# Nanobody design against a phosphoglycerate mutase family protein

The target is a phosphoglycerate mutase family protein from Aspergillaceae, possibly a single domain of it.

Target sequence: MGWFSDDSDQADAYNQVTQSPHKAELSHELLGAAASYEAMKAYEKHCAANGKPDTHAEAKELISGFAGVFLDRVIETKGLDYIDKKKAWREAQNHVEELVAEDNY

Starting nanobody, numbered sequentially along the chain: QVQLVESGGGLVQPGRSLRLSCAASGYSISYFNMAWYRQAPGKQRELVASITTSDVTDYADSVKGRFTISRDNGKNTVYLQMNSLKPEDTAVYYCNVEYTNYWGQGTQVTVSS

In silico complex, binder last:
């Protein structure tokens, strides 16, 4: 399984997003990277409890769901009304897709 | 493997109630946002209700005040309580893990006199 390191760009994005103030100006790319980091952490906890899924497609779907949960929570709690949720989620998927593909090769 | 199995559909008279269940396996629903969709013949699938991991709910205007989405994390199950049913609620109802392509196979709800 792939895992973003604590000093990765994705971990840095997560810290920037979570430490940002209410109504901060955050980019879709930053939110996507942050969401991918949190999603992979959530996925690891899920796999520890439930086992690793059998296929790349299942892993990707689970991680995509976790990323969506993070984005919904952050947009609501930080008041990010200007953010296109689909665009931020697609940015997160790009990070996740590369990592899951590497894990399967 | 992630699976969603809906149940509780049926034929009911207008004004009556049904409770749909979506039993999940292969993952814990406590970590995901969950939704109910419905699709009537010849129509597009439409969102009915959603519930977040923090139990924040949202509803389509056509069902507000009549339908209630809830979850029981201990049973790994999401519910849709449908009160005051109308003929226009007739559809196949689907459970979905939001932001994923995980869908149940659906349960038919038919409301007719």
């Amino acid at each position: 399984m792939g895992w973003f390191s604590d000093d990765s760009d994705q971990a840095d994005a997560y810290n920037q997003v979570t430490q940002s103030p209410h109504k901060a100006e955050l980019s879709h790319e930053l939110l996507g990277a942050a969401a991918s980091y949190e999603a992979m952490k959530a996925y690891e906890k899920h796999c520890a409890a439930n086992g690793k899924p059998d296929t790349h497609a299942e892993a990707k779907e689970l991680i995509s769901g976790f990323a969506g949960v993070f984005l919904d929570r952050v947009i609501e709690t930080k008041g990010l009304d200007y953010i296109d949720k689909k665009k931020a989620w697609r940015e997160a998927q790009n990070h996740v897709e590369e990592l899951v593909a590497e894990d399967n090769y | 493997q992630v699976q969603l199995v809906e149940s509780g559909g049926g034929l009911v008279q207008p004004g009556r109630s049904l409770r749909l269940s979506c039993a999940a396996s292969g993952y814990s629903i406590s970590y995901f946002n969950m939704a109910w969709y419905r699709q009537a013949p010849g129509k597009q699938r439409e969102l009915v209700a959603s519930i977040t991991t923090s139990d924040v709910t949202d509803y389509a205007d056509s069902v507000k005040g009549r339908f209630t989405i809830s979850r029981d994390n201990g049973k790994n199950t999401v519910y849709l309580q449908m009160n005051s049913l109308k003929p226009e609620d007739t559809a196949v109802y689907y459970c979905n893990v939001e932001y994923t392509n995980y869908w149940g196979q659906g349960t038919q709800v038919t409301v007719s006199s």

All structures and binding outcomes here are computed predictions, and none has been measured in an assay.

## The binding loops and target D72

Round 1 applies E98D+Y99I to CDR3 of the starting design, the first parent. Binder E98 lies near the like-charged target D72, while Y99 rests against target G68, D72 and W89 and hydrogen-bonds to D72. The variant is predicted to bind far worse and is discarded. It has no reliable placement on the target. Aspartate keeps the negative charge and isoleucine lacks both ring and hydroxyl, so losing the tyrosine is a plausible cause, although the mutations are not separated.

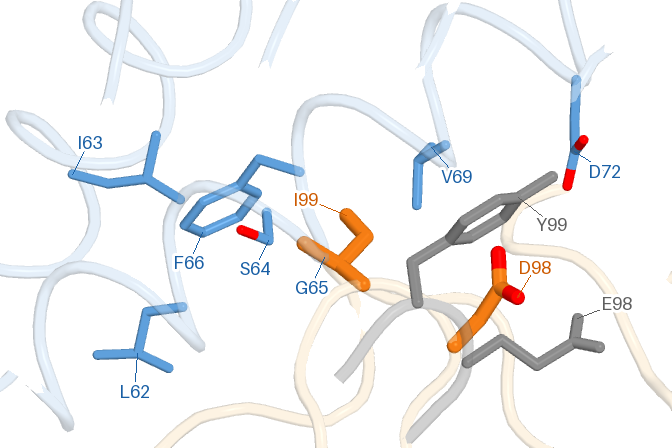
E98D+Y99I is overlaid on the parent's pose near target G65, V69 and D72, with old side chains gray, new ones orange and target residues blue. Each close-up shows one of several predicted models, with close polar atoms joined by dashes; only those that persist from model to model count as bonds in the text.

Round 2 tests S28D in CDR1, where the serine makes no consistent contact with the target. Predicted affinity is essentially unchanged, and the parent stays. The aspartate makes no consistent contact either, which probably explains why its charge is tolerated.

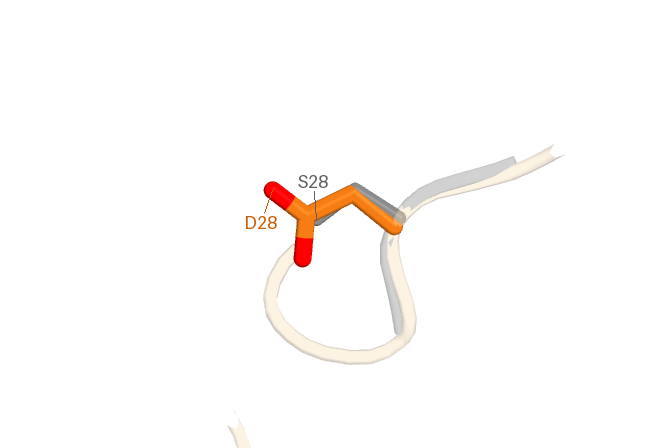
S28D is shown with no target residue close enough to draw.

Round 3 combines N33D+D55G+V56S+E98M. In CDR1, N33 lies against target V69 and hydrogen-bonds to D72. In CDR2, D55 has no lasting contact and V56 grazes target E76, while E98 in CDR3 neighbors D72. The calculation rates the variant about level with the parent, which is kept.

Binder D33 still meets V69, but a like charge replaces its bond to D72. G55 stays clear of the target, S56 hydrogen-bonds to E76, and M98 brushes target G65. Binder Y102 also loses contact with target L62 and the E58 backbone. Gains and losses may cancel, since one acid leaves the vicinity of D72 as another arrives.

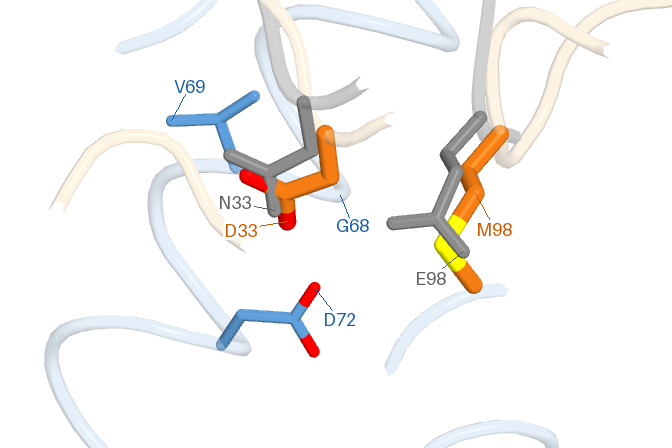
N33D and E98M appear beside target G68, V69 and D72.

Round 4 pairs V56I+Y102D. Binder V56 only skims target E76, whereas Y102 in CDR3 covers target E61 and L62 and hydrogen-bonds to the backbone of E58. This variant is expected to be a much weaker binder and is dropped. No dependable pose emerges. Y102D is the likelier culprit, because it removes a ring and puts an acid beside target glutamates.

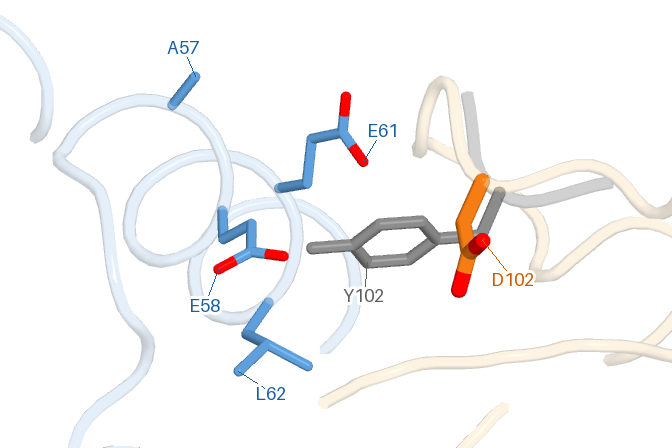
Y102D is shown with target A57, E58, E61 and L62.

Round 5 makes Y99P+N101S. Binder Y99 spans target G68, D72 and W89, and N101 forms a backbone hydrogen bond to target E61. Predicted affinity falls sharply, so the parent is retained. The modelled placement is uncertain. Serine could in principle keep a backbone bond, but proline removes the aromatic side chain and restricts the loop, making it the more probable cause.

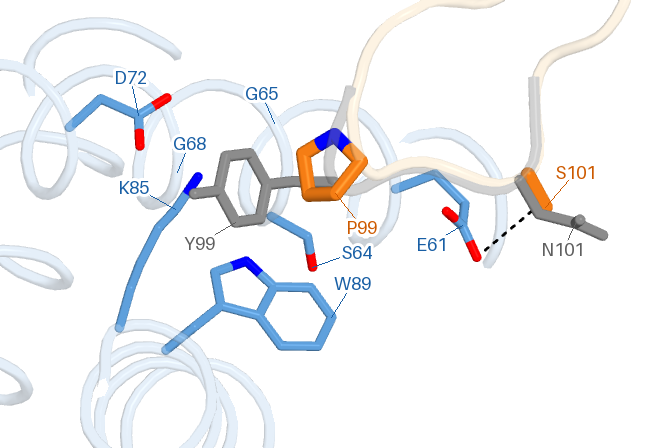
Y99P+N101S is drawn among target E61, G68, D72, K85 and W89.

## CDR1 and the neighboring loops

Round 6 introduces Y27V+Y31P+F32M+E98M. Binder Y27 lightly touches target H46 and N50, Y31 leans on target F66, and F32 covers target L62, G65 and F66. E98 still sits near D72. The combination is computed to be favorable and becomes the parent.

V27 now nestles against H46 and L62, P31 and M32 both meet F66, and M98 grazes G65. Smaller nonpolar side chains may let CDR1 settle more closely, and methionine removes a likely repulsion from D72. No mutation can be credited individually.

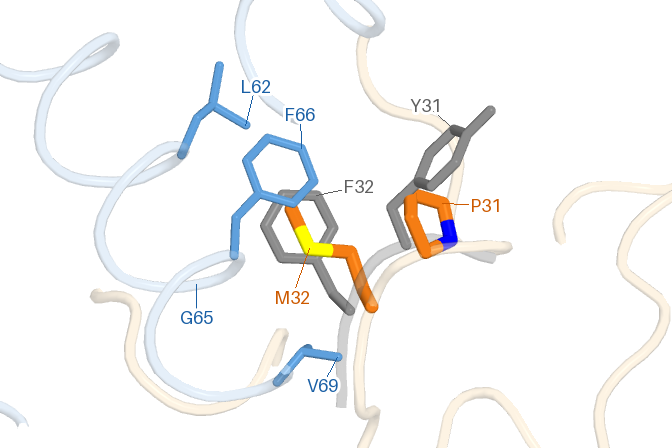
F32M and Y31P face target L62, G65, F66 and V69.

Round 7 tries V27L+P31G+M32W+N33D. In the parent, V27 contacts target H46 and L62, P31 and M32 contact target F66, and N33 meets target V69 and bonds to D72. The calculation strongly disfavors the variant, and it is set aside. It yields no trustworthy pose. Glycine may loosen the loop, tryptophan may crowd it, and aspartate may repel D72, but their shares cannot be resolved here.

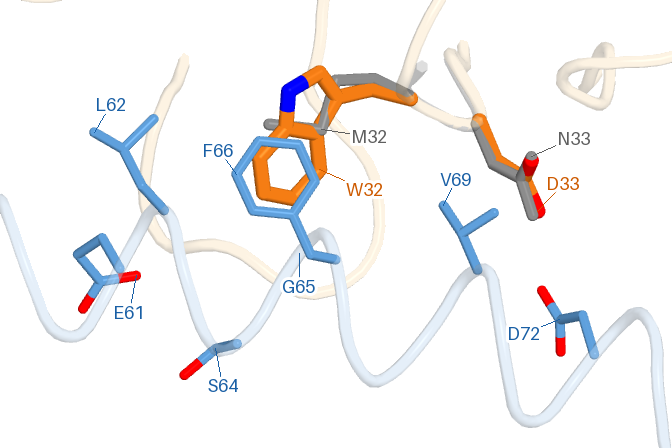
M32W and N33D are overlaid on the parent's pose beside target L62, F66, V69 and D72.

Round 8 tests Y99F alone. In this parent the tyrosine lies against target G68, D72 and W89 and hydrogen-bonds to D72 and K85. The variant is predicted to bind worse, so tyrosine stays. F99 still contacts G68, K85 and W89, but loses the hydrogen bonds and its contact with D72. Because the two residues differ only by a hydroxyl, that group appears to add something the ring cannot supply.

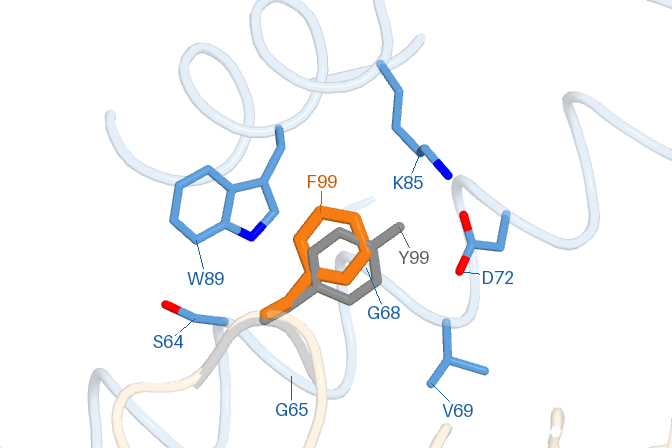
Y99F is shown near target G68, D72, K85 and W89.

Round 9 isolates N33D, replacing the amide that rests on target V69 and hydrogen-bonds to D72. Predicted affinity drops steeply, and the mutation is rejected. The binder can no longer be placed with confidence. Aspartate has nearly the shape of asparagine, but it cannot normally donate a side-chain hydrogen bond and would repel D72. Its apparent tolerance in round 3 may reflect compensation, perhaps from the simultaneous removal of E98, the S56 bond to target E76, or the different CDR1.

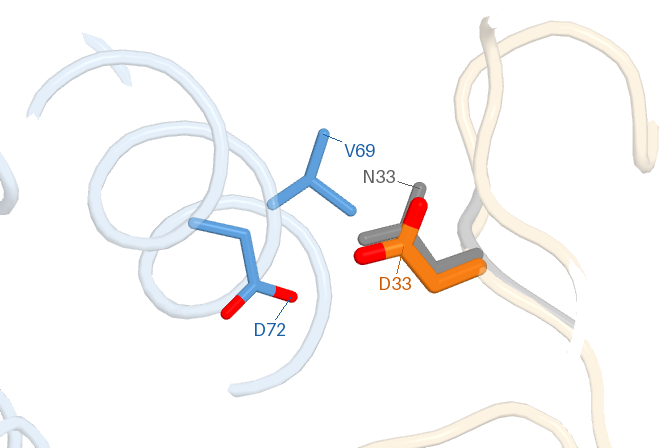
N33D sits next to target V69 and D72.

Round 10 combines S28V+Y99F+N101L+Y102R. Binder S28 has no regular partner, Y99 bonds to target D72 and K85, N101 makes its backbone bond to E61, and Y102 engages target E58, E61 and L62. The set is computed to be highly unfavorable and is not kept. Its pose is unreliable. Y99F already carries a predicted cost, and arginine at 102, though complementary to the glutamates in charge, may replace the ring poorly against L62.

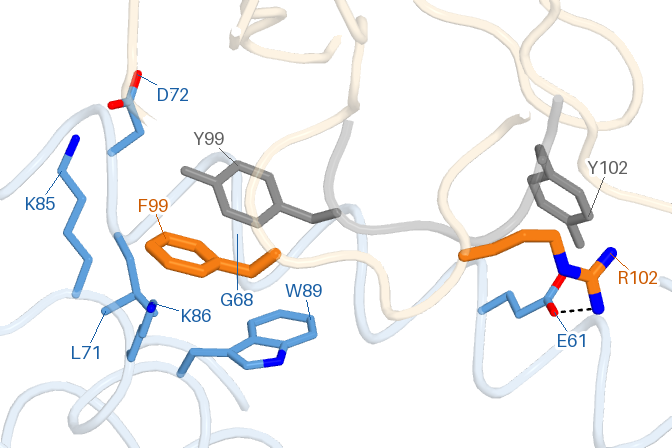
Y99F and Y102R are shown with target E61, D72, K85 and W89.

Round 11 makes G26N+V27I. Binder G26 grazes target H46 and N50, and V27 sits against H46 and L62. The variant is expected to bind about as well as the parent, which remains in place. N26 and I27 keep the same partners as their predecessors, suggesting that this edge has room for slightly larger residues but gains little from them.

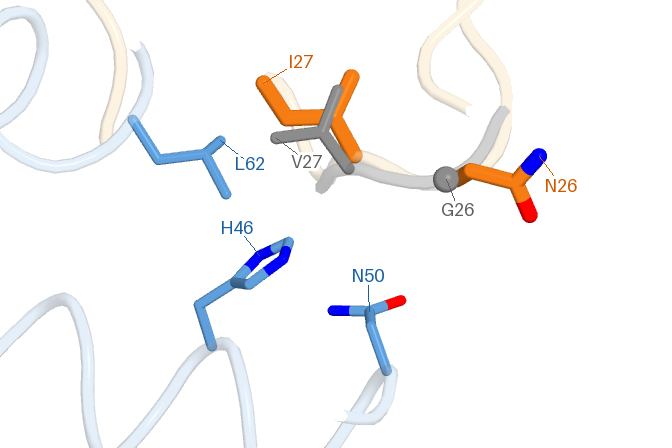
G26N+V27I lies beside target H46, N50 and L62.

Round 12 tests M32N, at a methionine that rests on target F66. A far weaker binder is expected, so methionine is retained. The prediction settles on no credible pose. Asparagine is shorter and polar, and probably cannot cover a nonpolar patch that both phenylalanine and methionine have occupied.

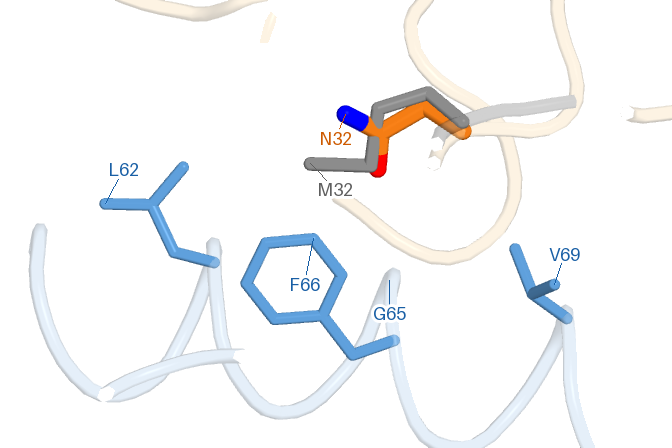
M32N is drawn with target L62, G65, F66 and V69.

Round 13 applies V27Y+P31Y+M32F+N33S, restoring the original CDR1 aromatics alongside a new serine. The outgoing V27 contacts target H46 and L62, P31 and M32 contact F66, and N33 engages V69 and D72. The variant is predicted to bind much worse and is discarded. Its position on the target is uncertain. The same aromatics support a pose in the starting design, so suspicion falls on serine, which may be too short to reach D72, though reversing part of round 6 could also contribute.

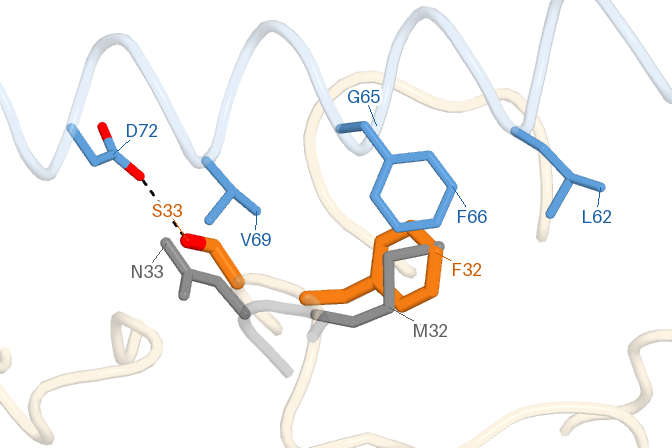
M32F and N33S appear near target L62, F66, V69 and D72.

Round 14 pairs P31A+D55G. Binder P31 lies against target F66, while D55 has no stable contact. Predicted affinity rises, and both mutations pass into the new parent.

A31 only brushes target F66 and V69, G55 remains out of contact, and binder M32 gains contact with target G65. Removing proline may let CDR1 seat M32 better, and removing an acid may help near this acidic surface. The contacts do not establish which mutation matters more.

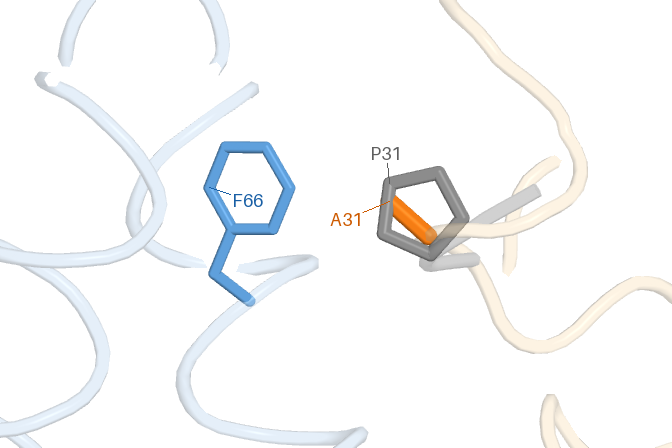
P31A is shown beside target F66.

## CDR3 against target E58, E61 and L62

Round 15 tests Y102F. The tyrosine covers target E61 and L62 and hydrogen-bonds to the E58 backbone. The mutation is favored by the calculation and is carried forward.

F102 gives up that bond but lies against E58, E61 and L62, and binder V2 in the framework gains a backbone hydrogen bond to E58. Removing the hydroxyl may allow both the ring and the start of the chain to approach more closely. The same substitution is predicted to weaken binding at 99, so the value of a hydroxyl depends on its surroundings.

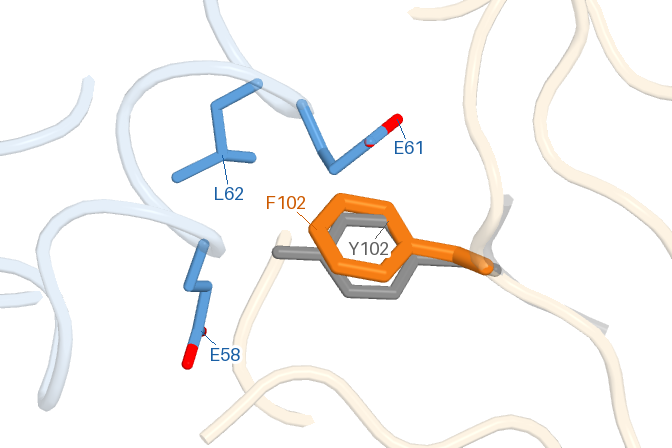
Y102F faces target E58, E61 and L62.

Round 16 makes Y99T+F102I. Binder Y99 contacts target G68 and W89 and bonds to D72, while F102 covers target E58, E61 and L62. The pair is computed to be very unfavorable, and the parent stands. T99 forms backbone-mediated hydrogen bonds with target S64 instead, and I102 retains only E61. These shorter, branched side chains apparently cannot span the surfaces that the rings cover.

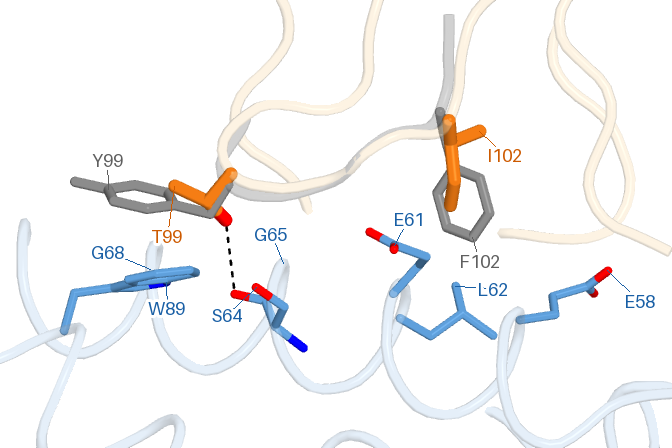
Y99T+F102I is shown among target E58, E61, L62, S64 and W89.

Round 17 tries T100Y, where the threonine rests against target E61. The calculation disfavors the mutation, so threonine stays. Y100 reaches both E61 and L62, but its neighbors shift. Binder Y99 gains target S64 and loses its contact and hydrogen bond with D72, while F102 trades L62 for target A57. The added ring seems to win its contact by displacing more useful ones.

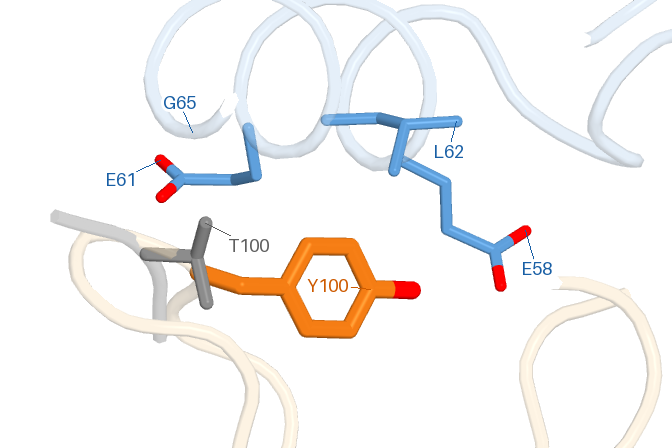
T100Y is drawn with target E58, E61, L62 and G65.

## CDR2 against target V69

Round 18 tests T53Y, at a threonine that touches target V69. Predicted affinity falls, and the parent is kept. Y53 maintains contact with V69 and also reaches target R73. These contacts do not explain the decline, though the bulkier ring may be harder to accommodate.

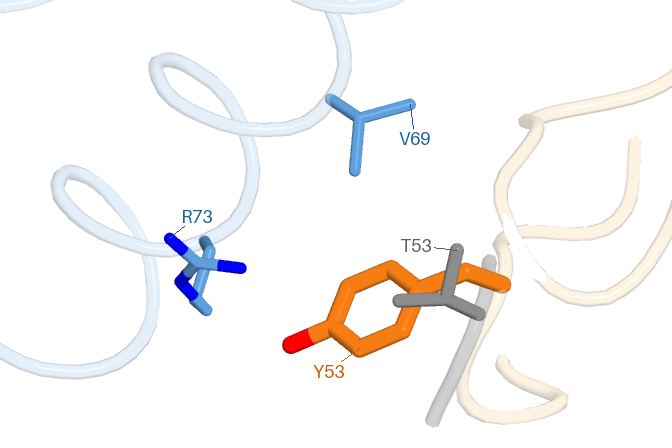
T53Y lies near target V69 and R73.

## What the target asks of a binder

The best design is the parent from round 15, which differs from the start by Y27V+Y31A+F32M+D55G+E98M+Y102F. It is predicted to bind far better than the starting nanobody, and its interface is modelled with confidence.

Final sequence: QVQLVESGGGLVQPGRSLRLSCAASGVSISAMNMAWYRQAPGKQRELVASITTSGVTDYADSVKGRFTISRDNGKNTVYLQMNSLKPEDTAVYYCNVMYTNFWGQGTQVTVSS

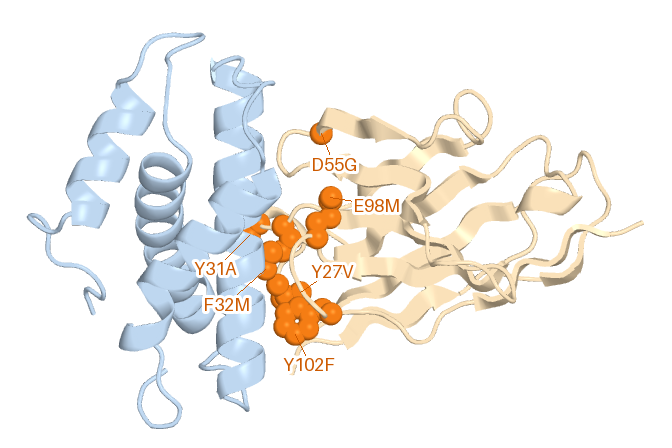
The final complex has the target in pale blue, the binder in pale orange and the side chains that differ from the start as orange spheres.

The predictions favor neutral hydrogen-bond donors facing target D72. Binder N33 supplies one while resting on target V69, and Y99 supplies another while its ring meets target G68 and W89. They also favor nonpolar cover on the target's helical surface: methionine at binder position 32 against G65 and F66, and phenylalanine at 102 against E58, E61 and L62.

Around these positions, the calculations prefer modest side chains: valine or isoleucine at binder 27 beside target H46, threonine at 53 beside V69, and threonine at 100 beside E61. Backbone hydrogen bonds from binder V2 to E58 and N101 to E61 complete the interface. A31, G55 and M98 belong to favored combinations, but none is tested alone.

The predictions argue against acids facing target D72 or the E58 and E61 patch, a short polar residue at binder 32, loss of the hydroxyl at 99, loss of the ring at 99 or 102, and tyrosine at 53 or 100. They favor preserving the contacts at 32, 33, 99 and 102 over adding new ones with larger side chains.